# Shaping a nanobody against a Rhizobiaceae ASCH domain

A binder at this site had to cover greasy and polar surface together. The site, on an ASCH domain-containing protein from Rhizobiaceae, comprised two helical stretches and adjoining loops, where phenylalanine, leucine and proline lay among glutamines, threonines and acidic residues. The problem was to bury the nonpolar groups without leaving their polar neighbours short of partners. All structures and binding effects described here were computed, and none was measured in an experiment.

Target sequence: MTQEIGLAEQFIPLINAGVKTATVRMGRRRYEIGPAELVTRKTRIPIMIEHVSFRQFSELTEQDAKLDGFAHRDELLQTLQTFYPSIELSSPVTIVRFIRV

Starting nanobody (VHH) sequence: QVQLVESGGALVQPGGSLRLSCAASGFTDSPFIVRWYRQAPGKEREWVAGMILFLGLTSYEDSVKGRFTISRDDARNTVYLQMNSLKPEDTAVYYCNVISGGNYWGQGTQVTVSS

Computed backbone of the complex, before any changes:
């Protein structure tokens, strides 16, 4: 059974451009190293999960932002606040690193 | 075929202003993220300003905040960087970067701030 990771359709161009190789999800979410799919309402992109880590929202770094396809930390944080309006500084987040297959 | 062409770089005195332009052509998709980077001699290329279009989000590197403004003209398919209160440390080659179905870079335009 292949794991699925939700993705807003608007981020597919970052995946296609090769600049997005990680995704940040609100909560401590369980993912296993191995096959998965990035899933939108219209598209499925096969990936291989290579690393899973956990932080608090306030602990996200410049490197976390760059792997997620952003130029710096503020872009990542503001984007997450847009998608997760209830997110707080202490909220747990899961960082999933992947490659395309 | 996709092209990004920067223009507007010049030699200016400290305290002066410049507007850089990045003309985009050959894109089949609408731009999703537009950015300006700069590279001073002997330094790594650094991010200056960005615009995430579908979020309506603009952001700036701390040293340029309040002095530089990124904007876009959809009708002309052109991105701008308005640079005010220029300082010698703003001297660099400025690059346009567009994410739209791919990751595209312009060739750069030289800005020199010197008396």
């Amino acid at each position: 059974m292949t794991q699925e990771i939700g993705l807003a359709e608007q981020f597919i161009p970052l995946i296609n451009a090769g600049v997005k190789t990680a995704t940040v999800r609100m909560g401590r979410r369980r993912y296993e190293i191995g096959p998965a799919e990035l899933v939108t309402r219209k598209t499925r992109i096969p990936i291989m999960i290579e690393h899973v880590s956990f932080r608090q929202f306030s602990e996200l770094t410049e490197q976390d932002a760059k792997l997620d396809g952003f130029a710096h930390r503020d872009e990542l944080l503001q984007t997450l606040q847009t998608f997760y309006p209830s997110i707080e500084l202490s909220s747990p987040v899961t960082i999933v690193r992947f490659i395309r297959v | 075929q996709v092209q990004l062409v920067e223009s507007g770089g010049a030699l200016v005195q400290p305290g002066g202003s410049l507007r850089l332009s990045c003309a985009a052509s050959g894109f089949t998709d609408s731009p999703f993220i537009v950015r300006w980077y700069r590279q001073a001699p002997g330094k790594e290329r650094e991010w200056v300003a960005g615009m995430i279009l579908f979020l309506g989000l603009t952001s700036y590197e701390d040293s340029v905040k309040g002095r530089f403004t990124i904007s876009r003209d959809d009708a002309r398919n052109t991105v701008y960087l308005q640079m005010n209160s220029l300082k010698p440390e703003d001297t660099a080659v400025y690059y346009c970067n567009v994410i739209s179905g791919g990751n595209y870079w312009g060739q750069g335009t030289q800005v020199t701030v010197s008396s």

Numbering runs sequentially along each chain and follows no antibody scheme. At the start, the binder's Phe32, Ile33, Phe54 and Ile99 covered the target helix around Gln10 to Leu14. Its Arg35, Trp47, Ile52, Leu55 and Leu57 faced the target's loop and helix from Gly69 to Thr79. Every mutation was made in the binder, and each candidate was built from the current lead and compared with it.

## 1. F32V

Phe32 in CDR1 rested on the target's Pro13. Changing it to valine gave a large predicted gain, and this candidate became the current lead. Val32 still lay against Pro13, so the contacts alone did not explain the gain. A compact, branched side chain may have fitted beside the proline more easily than a phenyl ring.

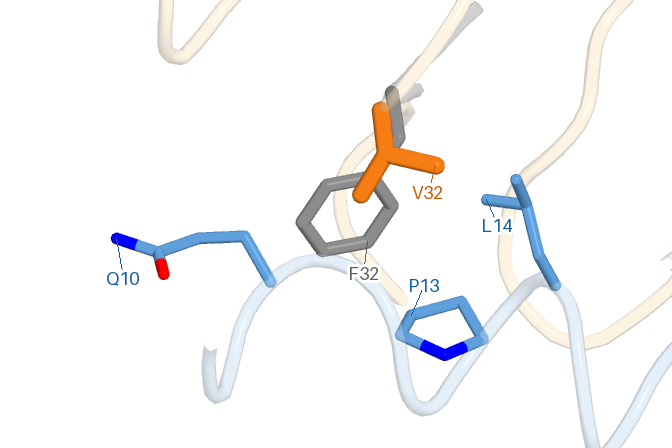
F32V beside the target's Gln10, Pro13 and Leu14, with the old side chain gray, the new one orange and target residues blue. Throughout, dashed lines are the polar contacts of just the one model drawn; a bond that most other predictions lack is treated as absent in the text.

## 2. I99V

Ile99 in CDR3, which covered the target's Leu14, was shortened to valine. Predicted affinity was essentially unchanged, and the lead kept isoleucine. Val99 still reached Leu14. Elsewhere, the binder's Val32, Ile52 and Phe54 gained contacts with the target's Leu14, Thr79 and Phe83, respectively, while binder Leu55 left Thr79. The extra carbon of isoleucine appeared dispensable.

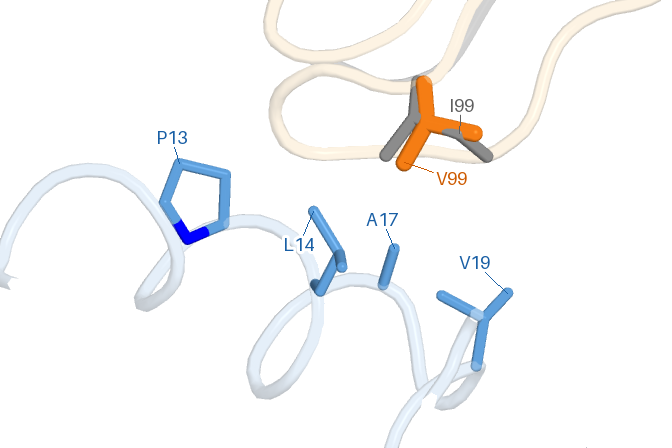
I99V with the target's Pro13, Leu14, Ala17 and Val19.

## 3. F54M

Phe54 in CDR2 lay against the target's Gln10 and Phe11. The candidate with methionine there scored far below the current lead and was dropped. No reliable binding arrangement emerged for it. Methionine is hydrophobic but flexible, and probably could not replace the flat, rigid face of the ring.

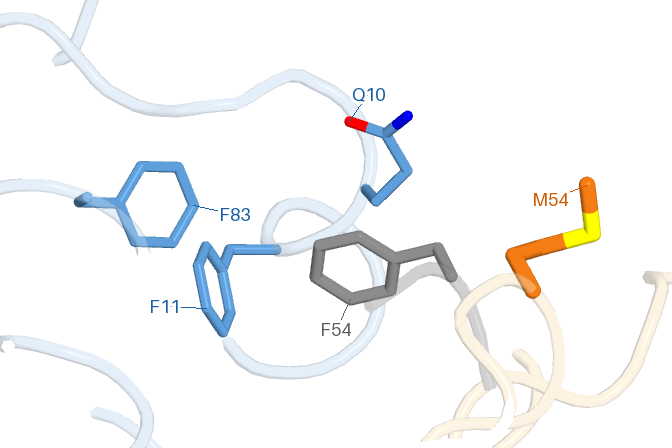
F54M overlaid on the lead's pose, with the target's Gln10, Phe11 and Phe83.

## 4. R35Q

Arg35 in CDR1 hydrogen-bonded to the backbone of the target's Gly69, leaned on Ala71 and formed a salt bridge with Glu75. With glutamine in its place, the candidate scored about level with the lead, which retained arginine.

Gln35 only grazed the target's Ala71 and Glu75. However, the binder's Val32 and Ile33 now met the target's Leu14 and Phe70, respectively, and binder Ser59 hydrogen-bonded to target Gln78. These contacts may have compensated, and the positive charge seemed not to be essential.

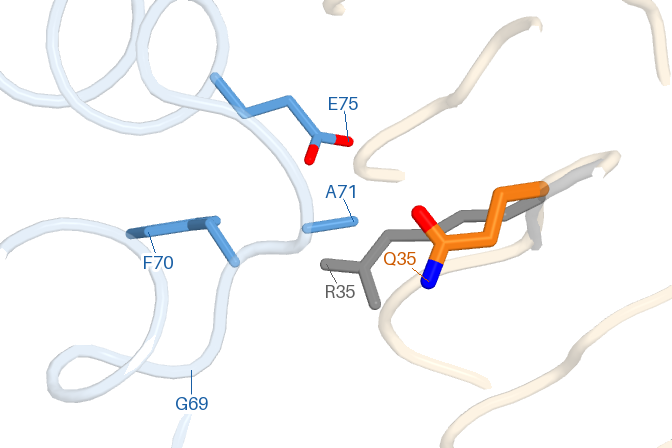
R35Q among the target's Gly69, Phe70, Ala71 and Glu75.

## 5. F54E

Glutamate replaced the binder's Phe54, whose ring had covered the target's Gln10 and Phe11. The result was a large predicted loss, so phenylalanine stayed. The complex could not be modelled with confidence. Besides removing the ring, the mutation would have brought a carboxylate next to nonpolar surface, where shedding its water is likely to be costly.

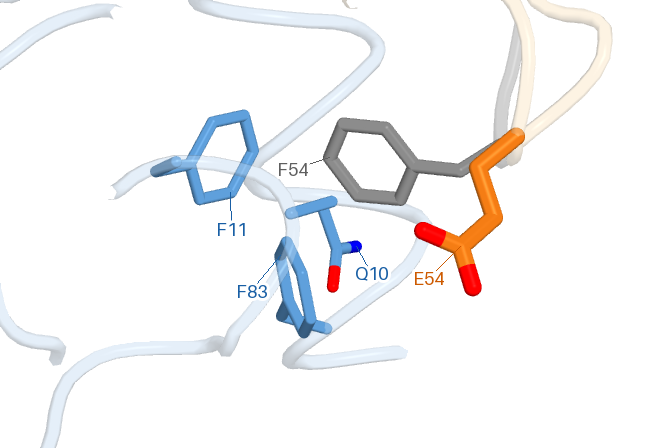
F54E near the target's Gln10, Phe11 and Phe83.

## 6. R35A

The binder's Arg35, which reached the target's Gly69, Ala71 and Glu75, was cut back to alanine. Predicted affinity fell sharply, and the mutation was not kept. The candidate's placement on the target was uncertain. Since neutral glutamine had been tolerated, the likely problem was the loss of length and polar groups more than the loss of charge.

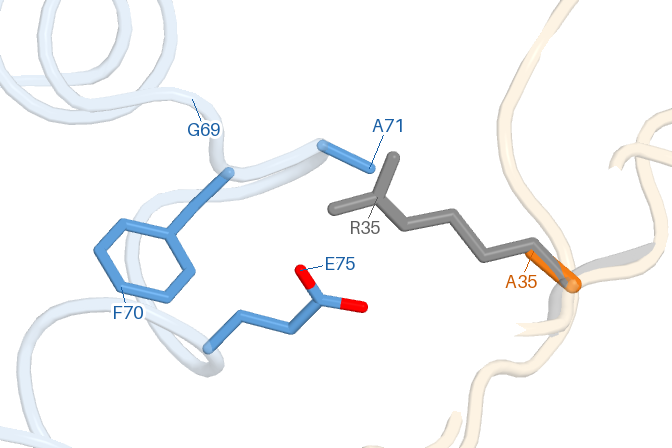
R35A superimposed on the lead's pose, beside the target's Gly69, Phe70, Ala71 and Glu75.

## 7. F54Q

Glutamine took the place of the binder's Phe54 opposite the target's Gln10 and Phe11. This candidate was predicted to bind much more weakly and was set aside. It yielded no dependable model of the complex. A neutral amide fared poorly just as glutamate had, which pointed to the missing ring as the shared cause.

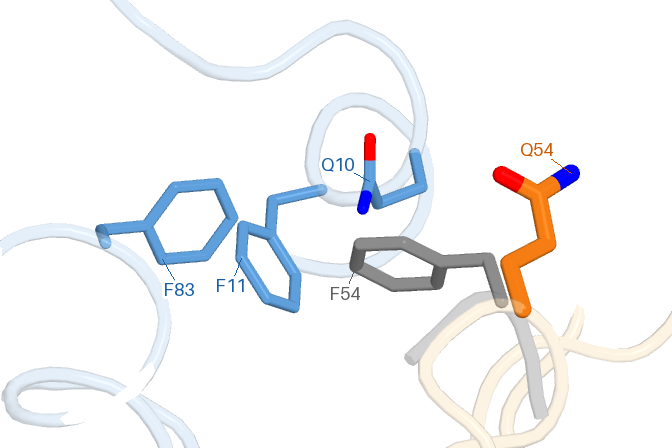
F54Q shown with the target's Gln10, Phe11 and Phe83.

## 8. V32F and L57I

Val32, on the target's Pro13, reverted to phenylalanine, while Leu57 in CDR2, on the target's Gln78, became isoleucine. Together they were expected to reduce affinity, and the lead stayed as it was.

Phe32 touched the target's Gln10 and Pro13, and Ile57 touched Gln78 and Thr79. Binder Ile99 also reached Pro13, but binder Asn103 lost the target's Val19. Broader contact at the mutated positions was evidently not enough. The first candidate made the returning phenylalanine the likelier cause, although this pair did not separate the two effects.

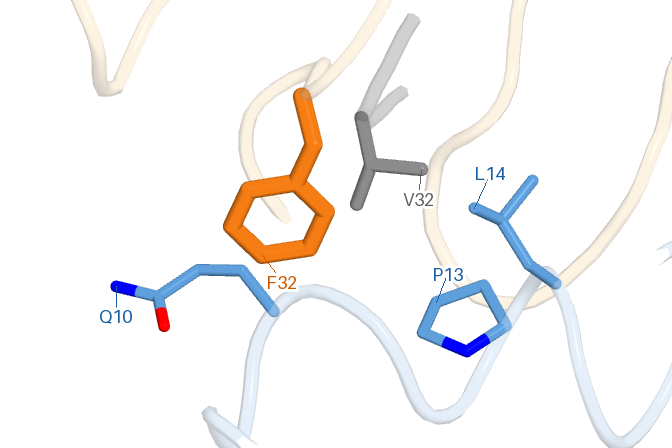
V32F next to the target's Gln10, Pro13 and Leu14.

## 9. F54L

Leucine was substituted for the binder's Phe54, the partner of the target's Gln10 and Phe11. Predicted affinity fell steeply, and the lead again kept phenylalanine. The variant could not be placed confidently on the target. Taken with methionine, this suggested that hydrophobicity alone was insufficient and that the breadth or aromatic character of the ring mattered.

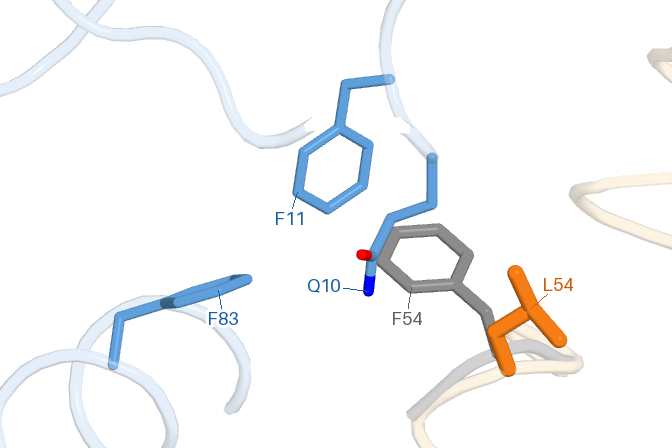
F54L facing the target's Gln10, Phe11 and Phe83.

## 10. F54S

The binder's Phe54 was changed to serine, putting a small hydroxyl side chain where the ring had met the target's Gln10 and Phe11. The candidate scored well below the current lead and went no further. Its binding geometry remained unresolved. Serine presumably left most of the patch uncovered.

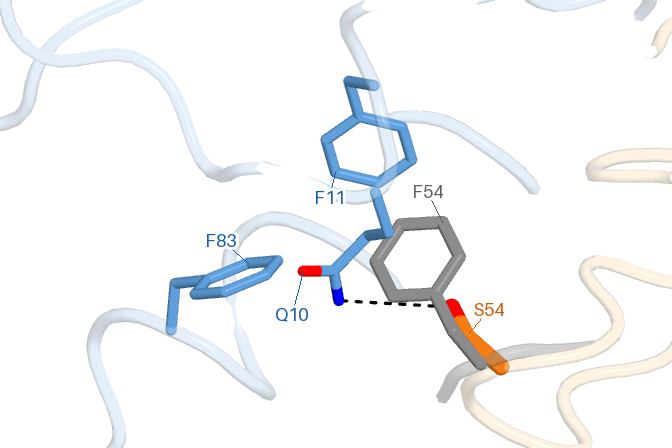
F54S alongside the target's Gln10, Phe11 and Phe83.

## 11. S30P and L57I

Ser30 in CDR1, which had no stable contact with the target, became proline, and Leu57, against the target's Gln78, became isoleucine. The candidate was predicted to bind more tightly, and both mutations passed into the new lead.

Pro30 made no lasting contact either, and Ile57 remained on Gln78, so the contacts offered no explanation. Proline may have stiffened CDR1, or the branching of isoleucine may have suited CDR2. Neither mutation was tested alone, so the gain belonged to the pair.

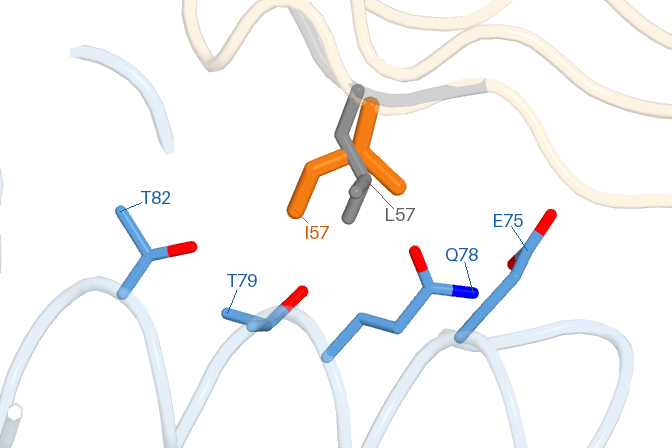
L57I with the target's Glu75, Gln78, Thr79 and Thr82.

## 12. S100A

Ser100 in CDR3, which only brushed the target's Pro13, was replaced by alanine. Predicted affinity hardly moved, and serine was retained. Ala100 had no consistent partner on the target, and binder Asn103 came away from target Val19. The serine hydroxyl apparently contributed little.

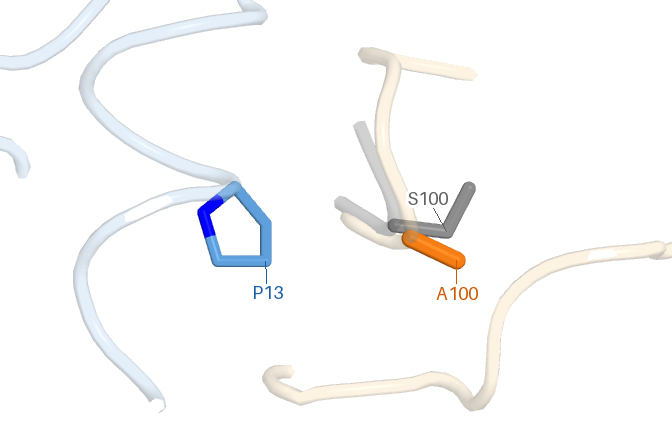
S100A near the target's Pro13.

## 13. F54W

The binder's Phe54, set against the target's Gln10 and Phe11, was enlarged to tryptophan. This candidate scored on a par with the current lead and did not replace it.

Trp54 kept both partners and extended to the target's Ala8 and Phe83. The binder's Val32 and Ile99 picked up the target's Gln10 and Pro13, respectively, while binder Asn103 lost target Val19. Tryptophan was the only tolerated replacement here, supporting the inference that the position needed an aromatic ring. Its extra area brought no clear benefit.

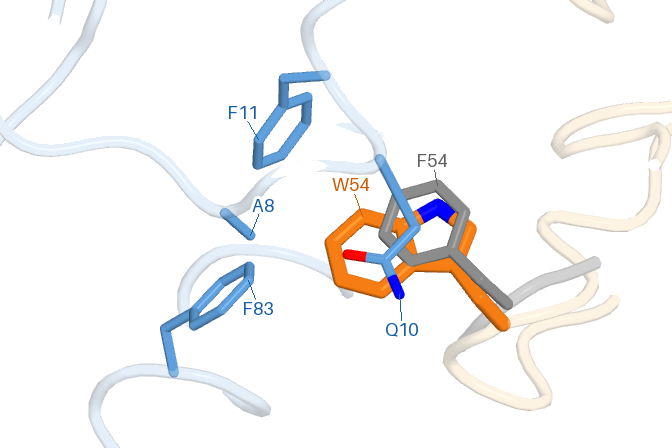
F54W among the target's Ala8, Gln10, Phe11 and Phe83.

## 14. I52V and T58Q

In CDR2, Ile52, which pressed on the target's Phe70, became valine, and Thr58, at the fringe of the target's Gln78, became glutamine. The combination gave a predicted loss, and neither mutation was carried forward.

Val52 only skimmed the target's Phe70 and Thr79, and Gln58 stayed marginal at Gln78. The binder's Ile33 and Phe54 gained the target's Phe70 and Phe83, respectively, and binder Ser59 hydrogen-bonded to Gln78. Looser packing at position 52 was a plausible cause, but the glutamine could also have contributed.

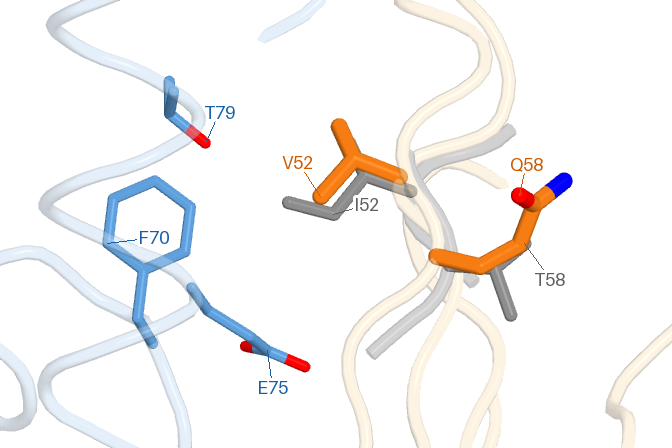
The I52V and T58Q candidate, with the target's Phe70, Glu75 and Thr79.

## 15. I33S

Ile33 in CDR1 lay on the target's Leu14 and was exchanged for serine. The mutation was expected to enhance affinity and entered the current lead.

Ser33 had no persistent target contact, but the binder's Val32 took over Leu14. Binder Thr58 formed a backbone hydrogen bond with target Gln78, and binder Ser59 settled against target Asp74. An unfavorable approach of like charges, between binder Asp62 and that same Asp74, disappeared, as did the salt bridge from binder Arg35 to target Glu75. Removing bulk may have let the whole nanobody sit more comfortably, outweighing the lost contacts.

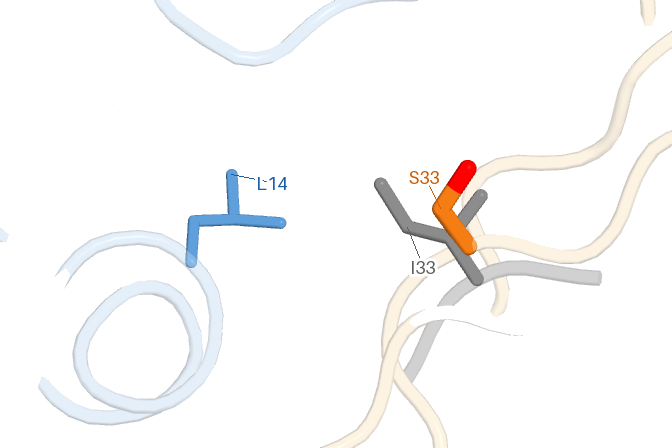
I33S beside the target's Leu14.

## 16. T58S

The binder's Thr58, now linked to the target's Gln78 by a backbone hydrogen bond, was trimmed to serine. There was no appreciable change in predicted affinity, and threonine remained. Ser58 preserved the bond, although binder Ser59 no longer rested on target Asp74. The threonine methyl seemed unimportant, as would be expected for an interaction made through the main chain.

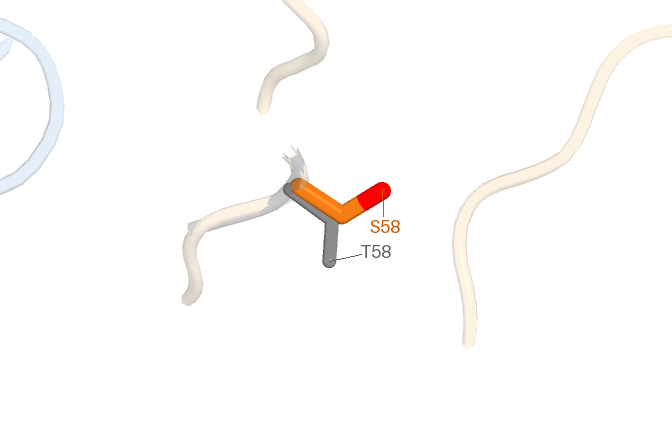
T58S, with no target residue near enough to be drawn.

## 17. G102V

Gly102 in CDR3, in glancing contact with the target's Ala17, was changed to valine. The candidate was predicted to bind far more weakly and was discarded. Val102 touched Ala17 just as lightly, so the contacts did not account for the drop. Glycine can adopt backbone angles that valine resists, and the loop may have depended on that freedom.

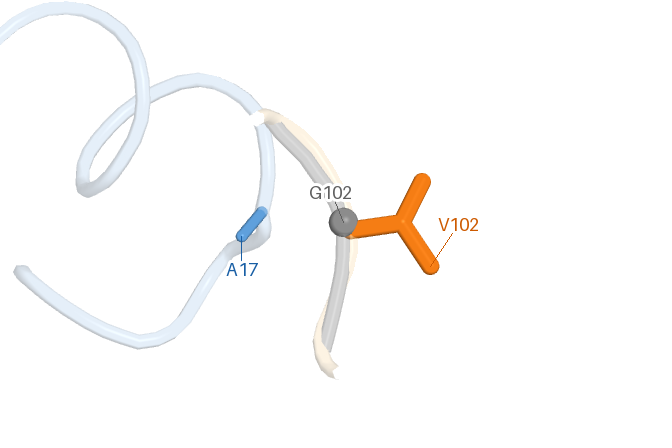
G102V next to the target's Ala17.

## 18. N103R

Asn103 in CDR3 lay at the edge of the target's Ala17 and Val19. Replacing it with arginine left predicted affinity about where it was, and the lead kept asparagine. Arg103 leaned on Val19, and binder Gly101 formed a main-chain hydrogen bond with the backbone of target Pro13. The longer, charged side chain may have offset these additions through the cost of ordering it.

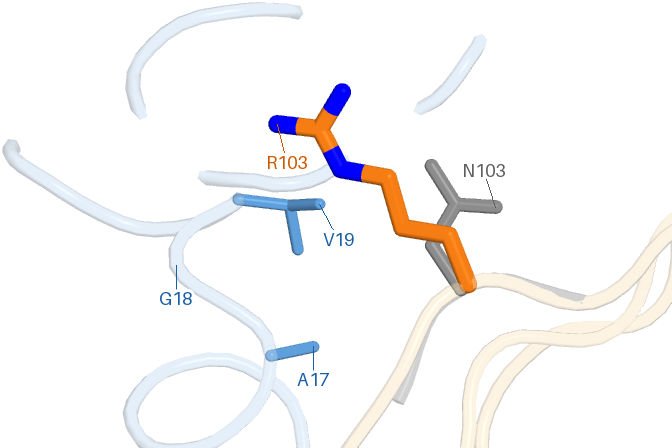
N103R with the target's Ala17, Gly18 and Val19.

## 19. R35N

The binder's Arg35, still hydrogen-bonded to the target's Gly69 backbone and resting on Ala71, was changed to asparagine. Predicted affinity fell, and arginine was kept.

Asn35 made only faint contact with the target's Ala71 and Glu75. Binder Trp47 shifted from Ala71 to Glu75, and the binder's Asp29 and Phe54 gained the target's Pro13 and Ala8, respectively. The binder's Val32 lost Pro13, and its Ser59 lost target Asp74. Alongside glutamine and alanine, though those were tested on an earlier lead, this suggested that reach mattered at position 35.

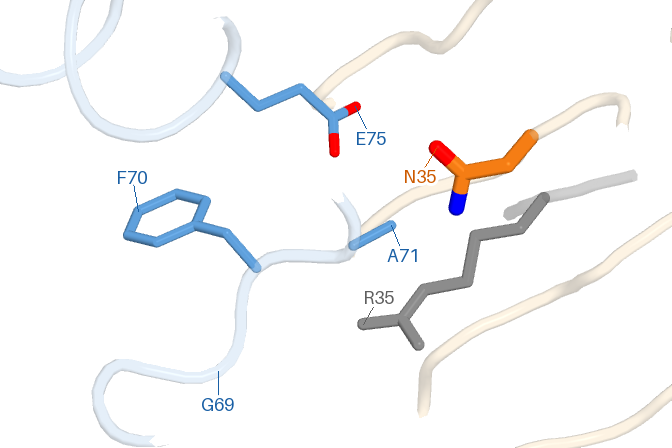
R35N facing the target's Gly69, Phe70, Ala71 and Glu75.

## The resulting design and what the target favored

The best design was candidate 15, carrying S30P, F32V, I33S and L57I. It was predicted to bind far more tightly than the starting nanobody, and its interface was modelled with confidence.

Final sequence: QVQLVESGGALVQPGGSLRLSCAASGFTDPPVSVRWYRQAPGKEREWVAGMILFLGITSYEDSVKGRFTISRDDARNTVYLQMNSLKPEDTAVYYCNVISGGNYWGQGTQVTVSS

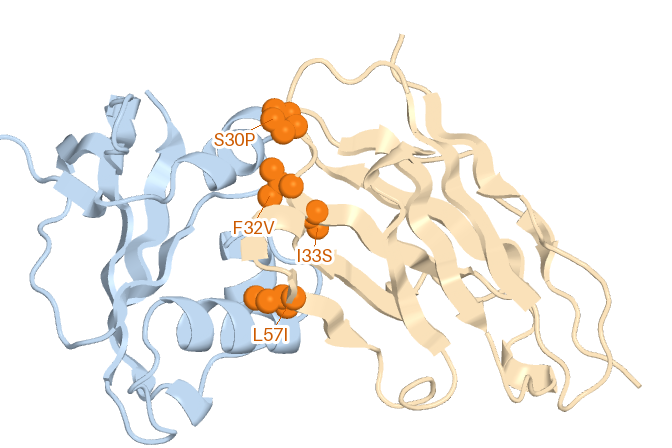
The whole final complex, with the target pale blue, the binder pale orange and the side chains that differ from the start as orange spheres.

On the target's first helical stretch, the predictions favored an aromatic ring at binder position 54, phenylalanine or tryptophan, against Gln10 and Phe11. They favored a compact valine at 32 over the target's Pro13 and Leu14, with a small serine beside it at 33. Either isoleucine or valine served at 99 on Leu14. Glycine was preferred to valine at 102, next to the binder's Gly101, whose backbone bonded to that of target Ala17.

On the other side, they favored a long polar side chain at binder position 35, arginine or glutamine, near the target's Ala71, and a salt bridge was not required. The binder's framework Trp47 covered the target's Ala71 and His72, and its nonpolar Ile52, Leu55 and Ile57 spanned the target surface from Phe70 to Phe83. Binder Thr58 and Ser59 supplied hydrogen bonds to target Gln78, and Ser59 also to Asp74. Pro30 and Ile57 were supported only as a pair.

The predictions argued against nonaromatic residues at 54, short side chains at 35, the original bulk at 32 and 33, valine at 102, and the combination of I52V with T58Q. Added contacts alone were a poor guide, and the predicted gains came from smaller or more constrained residues around a retained aromatic anchor.